# Fitting a minibinder to a Lactococcus nuclease domain

The site on this target, a Phage-Barnase-EndoU-ColicinE5/D-RelE like nuclease 4 domain-containing protein from Lactococcus, consists largely of loops that mix charged and hydrophobic side chains. A binder has to cover the oily patches while compensating polar groups for the water they lose.

Target sequence: MEYDLEFLKNFDGNILPSLINISDLVNVTEKHVSQFRYFYSSDKSEFPEIIIEFKNLHIPHLLGLSKDHHLNLSTYQAREIINNLKRDWNLEYLKSSDEQWFAENKDKLVGVLLLYQLLHVQNCRVLTPLYIINSNFGRRFKRDNVYFIILRSTNNKEYTIELAPMKNHDNVFIPKSLKINDTHVHKCSEISLTFLRSERIKYDKKRGKGRK

Starting 63-residue minibinder: MSDEELREIAREVAAHFGIFRPSLRIKRHPEFSKVFVEDRDDPDKQLLVIIFDSGEVSPHEMV

Here is the predicted structure of the unmutated complex.
């Protein structure tokens, strides 16, 4: 239809956010990008093998929608946000409901269409924050809670996905944020990350467990 | 580096992150150590602190 796997593999970021069909974006992302574990080798001795776990619940978060109080939700559940994005939360609705979200986050729609390439490290650079220990440590920490960043430069913009270590795991990471033209990448050093394979997440459904 | 030295470093890092009563777990490797930090007052506050034999320290909030 409008977006399929071949589109994701070849997309160069050349689209206005206003022209993105949000329902098709969510559907293609759910089908080909989310609900996978991505396995990589790394040249960092502390993480020779890295796993990124990407779930459906991360889609609204990367779009800047998981804590939006202006959207008419009884809760900030990712599943409810996804269902509305598939149904009737087009860009006009989101803009009229939250003009600040639109001003700050509309380009994240393009970034989500680039997630396939980001997670496969296709034409990407991989960065890690520089580690500095000094008396001002806490100030830098609050802005740099990210472990590594995958950067895709295209269409005169830099798209980054920031990854943070997952609680209770040694080498598993989850997406923390999606940013456009983030200047903090200048405080990072480059590492080598090689995509090995992806595996569909084996859903361990337990009573009372709704995510992760 | 000794376990006591690793714990001392990790407690200093924890304090910078607002964790004043940390529970620490050390995992040693040949050239570095990982110290997993959990706030005893808030188990959702967790850090991974990587301490290299060079003395370099790499702190990360876990999510």
């Amino acid at each position: 239809m409008e977006y399929d796997l071949e589109f994701l593999k070849n997309f160069d970021g050349n689209i206005l956010p206003s022209l993105i069909n949000i329902s098709d974006l969510v559907n293609v992302t759910e089908k080909h990008v989310s609900q996978f574990r991505y396995f990589y080798s790394s040249d960092k001795s502390e993480f020779p093998e890295i796993i990124i776990e990407f779930k459906n619940l991360h889609i609204p978060h990367l779009l800047g929608l998981s804590k939006d109080h202006h959207l008419n939700l009884s809760t900030y559940q990712a599943r409810e946000i996804i269902n509305n994005l598939k149904r009737d939360w087009n860009l006009e609705y989101l803009k009229s409901s939250d003009e600040q979200w639109f001003a700050e986050n509309k380009d994240k729609l393009v970034g989500v269409l680039l997630l396939y390439q980001l997670l496969h490290v296709q034409n990407c650079r991989v960065l890690t924050p520089l580690y500095i220990i000094n008396s001002n440590f806490g100030r830098r920490f609050k802005r740099d809670n990210v472990y590594f960043i995958i950067l895709r430069s295209t269409n005169n913009k830099e798209y980054t996905i920031e990854l943070a270590p997952m609680k209770n795991h040694d080498n598993v990471f989850i997406p923390k944020s999606l940013k456009i033209n983030d200047t903090h990448v200048h405080k990072c050093s480059e590492i080598s990350l090689t995509f090995l394979r992806s595996e569909r997440i084996k859903y361990d459904k337990k009573r009372g467990k709704g995510r992760k | 580096m000794s376990d006591e030295e690793l714990r001392e470093i990790a407690r200093e890092v924890a304090a910078h992150f607002g964790i004043f009563r940390p529970s620490l777990r050390i995992k040693r490797h040949p050239e570095f150590s990982k110290v997993f930090v959990e706030d005893r007052d808030d188990p959702d506050k967790q850090l991974l602190v990587i301490i290299f034999d060079s003395g370099e320290v790499s702190p990360h909030e876990m999510v």

All structures and binding effects described here are computed, not measured. Each step alters the baseline, the best design so far.

## The binder's sheet and its flanks

Q: What does H60R, in the binder's fourth strand, do?

A: The modelled interface deteriorates sharply. His60 rests against target Tyr147 and Pro165, whereas the arginine variant cannot be placed reliably. The longer, charged side chain may not fit the strand's present arrangement.

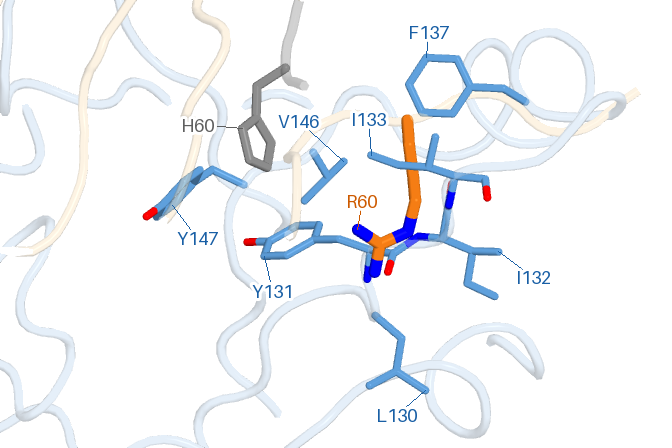
H60R is overlaid on the baseline pose near target Tyr131, Val146 and Tyr147, with the old side chain gray, the new one orange and target residues blue. Only one of the repeated predictions is pictured each time, with dashes for its possible hydrogen bonds; the text follows the consensus of the predictions, so the two can differ.

Q: How does F17V+F32L, in the first helix and second strand, fare?

A: It scores far below the baseline. Binder Phe17 touches target Phe141, and binder Phe32 covers target Ser45 and Glu46. With both rings gone, no dependable pose emerges, though neither change can be blamed individually.

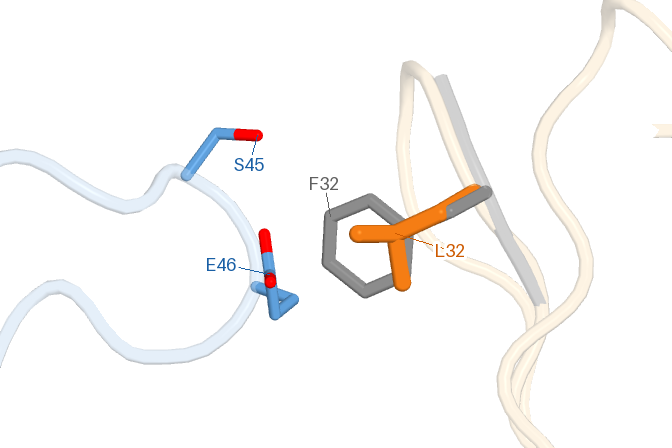
F32L is overlaid on the baseline pose beside target Ser45 and Glu46.

Q: What follows from I50W in the third strand?

A: Binding is predicted to weaken greatly. Ile50 sits among target Glu46, Phe47 and Tyr147. The variant's placement is uncertain, perhaps because tryptophan is too bulky for that space.

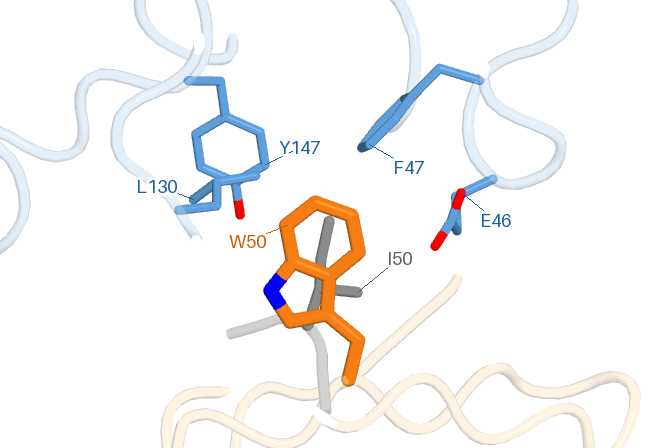
I50W is shown with target Glu46, Phe47, Leu130 and Tyr147.

Q: And F52S, further along that strand?

A: The calculation strongly disfavors it. Phe52 lies against target Glu46, and serine probably covers too little of that side chain. No convincing complex results.

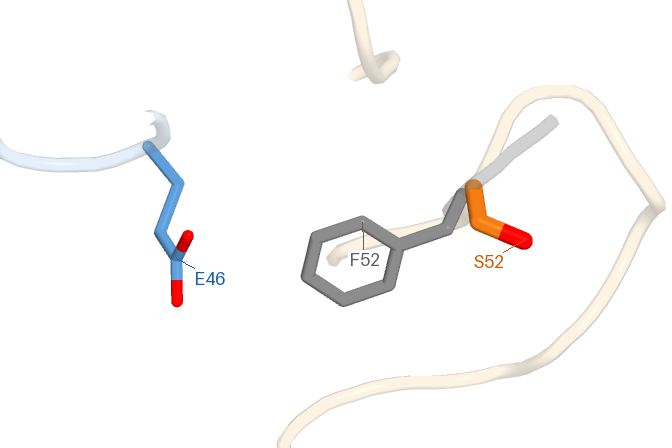
F52S is overlaid on the baseline pose next to target Glu46.

Q: What is the effect of M62W in the binder's tail?

A: The modelled interface deteriorates severely. Met62 runs along target Pro165, Met166 and Lys167. A rigid indole may be unable to follow this surface as flexible methionine does, and the variant has no settled position.

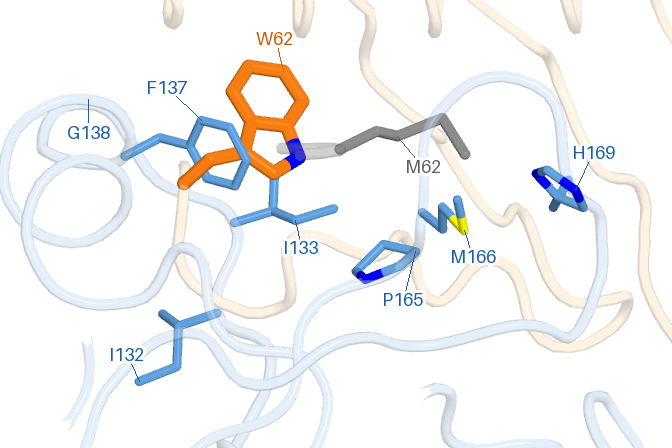
M62W is overlaid on the baseline pose near target Phe137, Pro165 and Met166.

Q: How does F52R, in the third strand, compare with the baseline?

A: It scores far lower. Arginine could in principle pair with target Glu46, which Phe52 touches, but no reliable pose appears. Together with the serine result, this suggests that the aromatic ring matters.

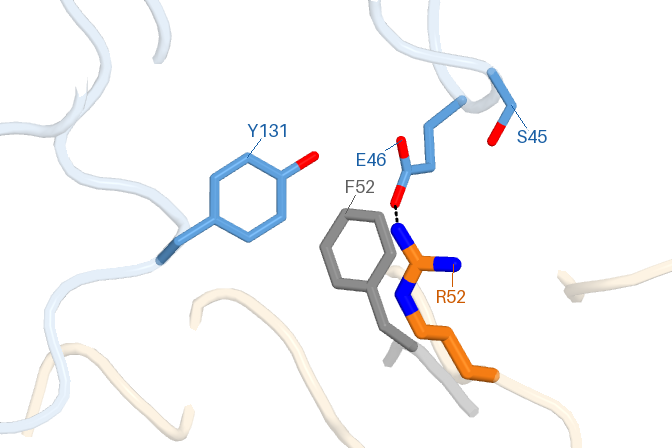
F52R is shown with target Ser45, Glu46 and Tyr131.

Q: What happens with H60I in the fourth strand?

A: It is heavily disfavored by the calculation. Branched isoleucine may be a poor substitute for the flat, polar histidine against target Tyr147 and Pro165. Its own contacts cannot be established.

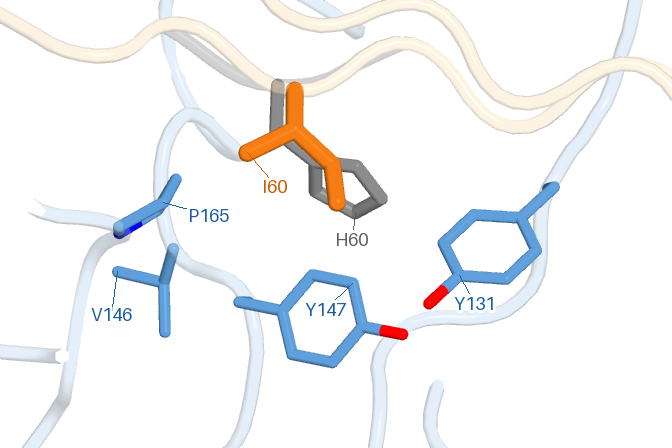
H60I is overlaid on the baseline pose near target Tyr131, Tyr147 and Pro165.

Q: What does L48V do in the third strand?

A: It is predicted to weaken binding greatly. Leu48 meets target Phe47, which the shorter valine may fail to reach, although the variant's pose is too uncertain to confirm this.

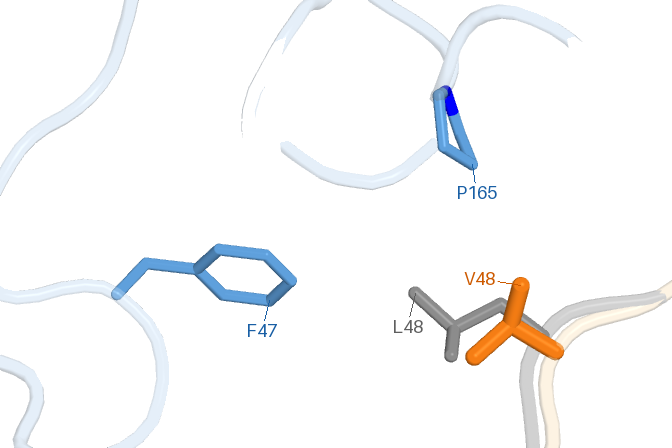
L48V is overlaid on the baseline pose beside target Phe47 and Pro165.

## Around the fourth strand

Q: How does F32Y+E61K, spanning the second and fourth strands, fare?

A: The pair scores far below the baseline. Binder Phe32 lies on target Ser45 and Glu46, and binder Glu61 on target Asn145. The variant yields no trustworthy complex, so neither the cause nor the responsible change is clear.

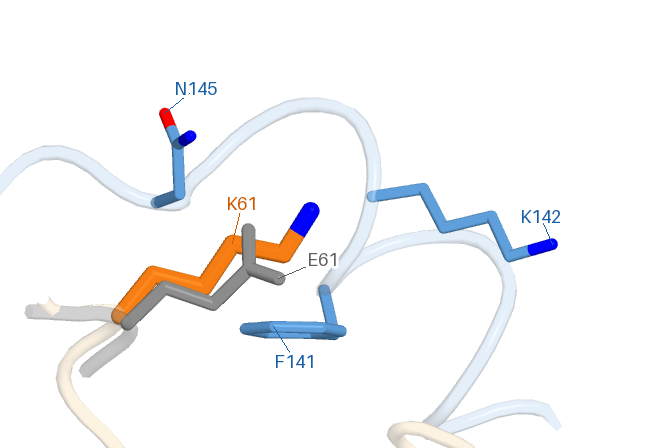
E61K is overlaid on the baseline pose near target Phe141, Lys142 and Asn145.

Q: What comes of E56D in the fourth strand?

A: Predicted binding is essentially unchanged, and the starting design remains the baseline. Glu56 only grazes target Tyr131 and Ile133, while the shorter Asp56 rests on target Ile132. Binder Pro59 gains contact with target Ile133 as binder Ser58 leaves target Tyr131, shifts that may cancel out.

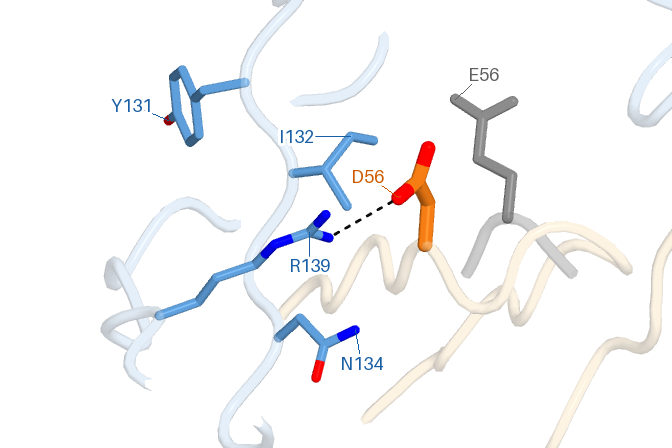
E56D is shown with target Tyr131, Ile132, Asn134 and Arg139.

Q: What does P59V+H60R do to the same strand?

A: The modelled interface improves greatly, and this becomes the baseline. Pro59 has no consistent partner, whereas Val59 leans on target Ile133. Arg60 keeps histidine's contact with target Tyr147, touches target Tyr131 and Asn145, and hydrogen-bonds to the target backbone at Pro129, Tyr131 and Val146.

New backbone hydrogen bonds join binder Val57 to target Ile133 and binder Glu61 to target Asp144. Binder Arg25 replaces binder Lys34 in a salt bridge with target Asp170, and binder Ser58 leaves target Tyr131. Since H60R alone is disfavored, replacing proline plausibly frees the strand to align and position the arginine. P59V alone is untested.

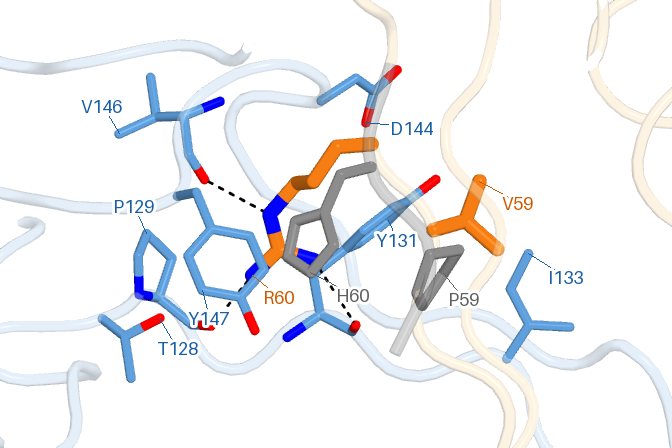
P59V+H60R is shown with target Pro129, Tyr131, Ile133, Val146 and Tyr147.

Q: And E61R, one position along?

A: It is predicted to strengthen binding and is carried forward. Arg61 retains glutamate's backbone hydrogen bond to target Asp144, adds a salt bridge to it, and lies against target Asp144 and Asn145. Opposite charges probably explain the gain. Elsewhere, binder Lys34 takes back the bridge to target Asp170 from Arg25, and binder Val63 loses touch with target Leu71.

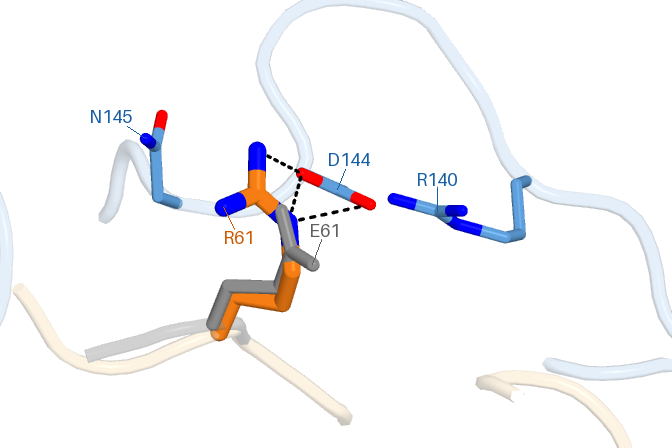
E61R is shown with target Arg140, Asp144 and Asn145.

## Across the sheet to the tail

Q: What is the effect of K27E in the first strand?

A: The calculation strongly disfavors it, so the baseline stands. Lys27 forms a salt bridge with target Asp170, whereas Glu27 puts a negative charge beside it, probably turning attraction into repulsion. Binder Val59 also parts from target Ile133.

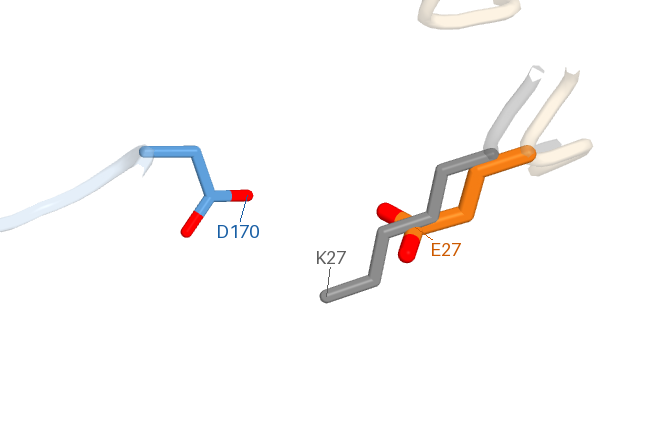
K27E is shown beside target Asp170.

Q: How does F52Y, in the third strand, compare?

A: It scores above the baseline and is kept. Tyr52 covers target Glu46 as phenylalanine does and adds a hydrogen bond to it, the likely source of the gain. Binder Arg25 again replaces Lys34 at target Asp170, and binder Val63 regains target Leu71. Binder Ile50 and Arg60 lose contact with target Phe47 and Pro165, respectively.

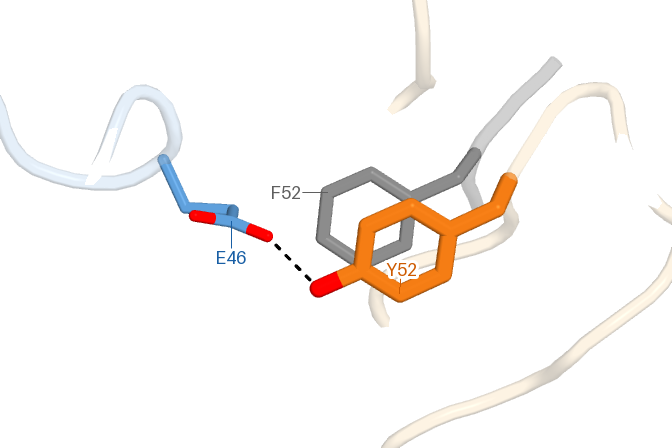
F52Y is shown beside target Glu46.

Q: What follows from R61I+V63Y, in the fourth strand and tail?

A: The modelled interface deteriorates sharply, and neither change is kept. Isoleucine cannot reproduce the salt bridge from Arg61 to target Asp144. Tyrosine may crowd the space where Val63 nestles among target Leu71, Asn145, Ala164 and Ile174 while pairing its backbone with target Pro165 and Lys167. The variant cannot be placed reliably, and either change could be responsible.

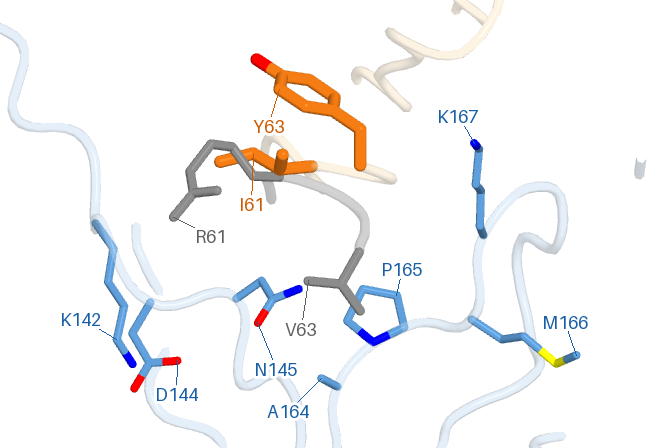
R61I+V63Y is shown with target Asp144, Asn145, Ala164, Pro165 and Lys167.

## The whole interface

The best design carries F52Y+P59V+H60R+E61R. It scores far above the start, and its interface is predicted with confidence.

Final sequence: MSDEELREIAREVAAHFGIFRPSLRIKRHPEFSKVFVEDRDDPDKQLLVIIYDSGEVSVRRMV

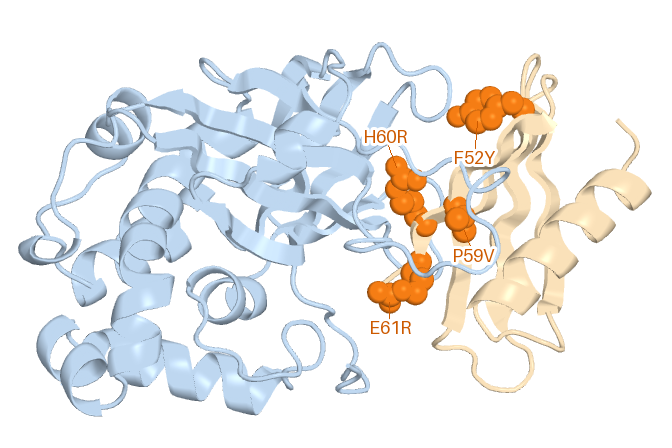
The final complex has the target in pale blue, the binder in pale orange and the side chains of F52Y+P59V+H60R+E61R as orange spheres.

The predictions favor a fourth strand that hydrogen-bonds to the target's loops. Binder Val59 covers target Ile133, binder Arg60 reaches the target backbone, and a positive side chain at 61 pairs with target Asp144. Arginine at 60 is favored only alongside the change from proline to valine at 59.

Across the sheet, they favor a positive charge at 27 facing target Asp170, an aromatic hydrogen-bond donor at 52 against target Glu46, and medium-sized aliphatic residues at 48 and 50 beside target Phe47 and Glu46. In the tail, flexible Met62 and compact Val63 follow the target surface around Pro165.

They argue against tryptophan at 50 or 62, serine or arginine at 52, valine at 48, isoleucine at 60 and an acid at 27. The evidence for keeping binder Phe17, Phe32 and Val63 is less direct, since each is changed only as part of a pair.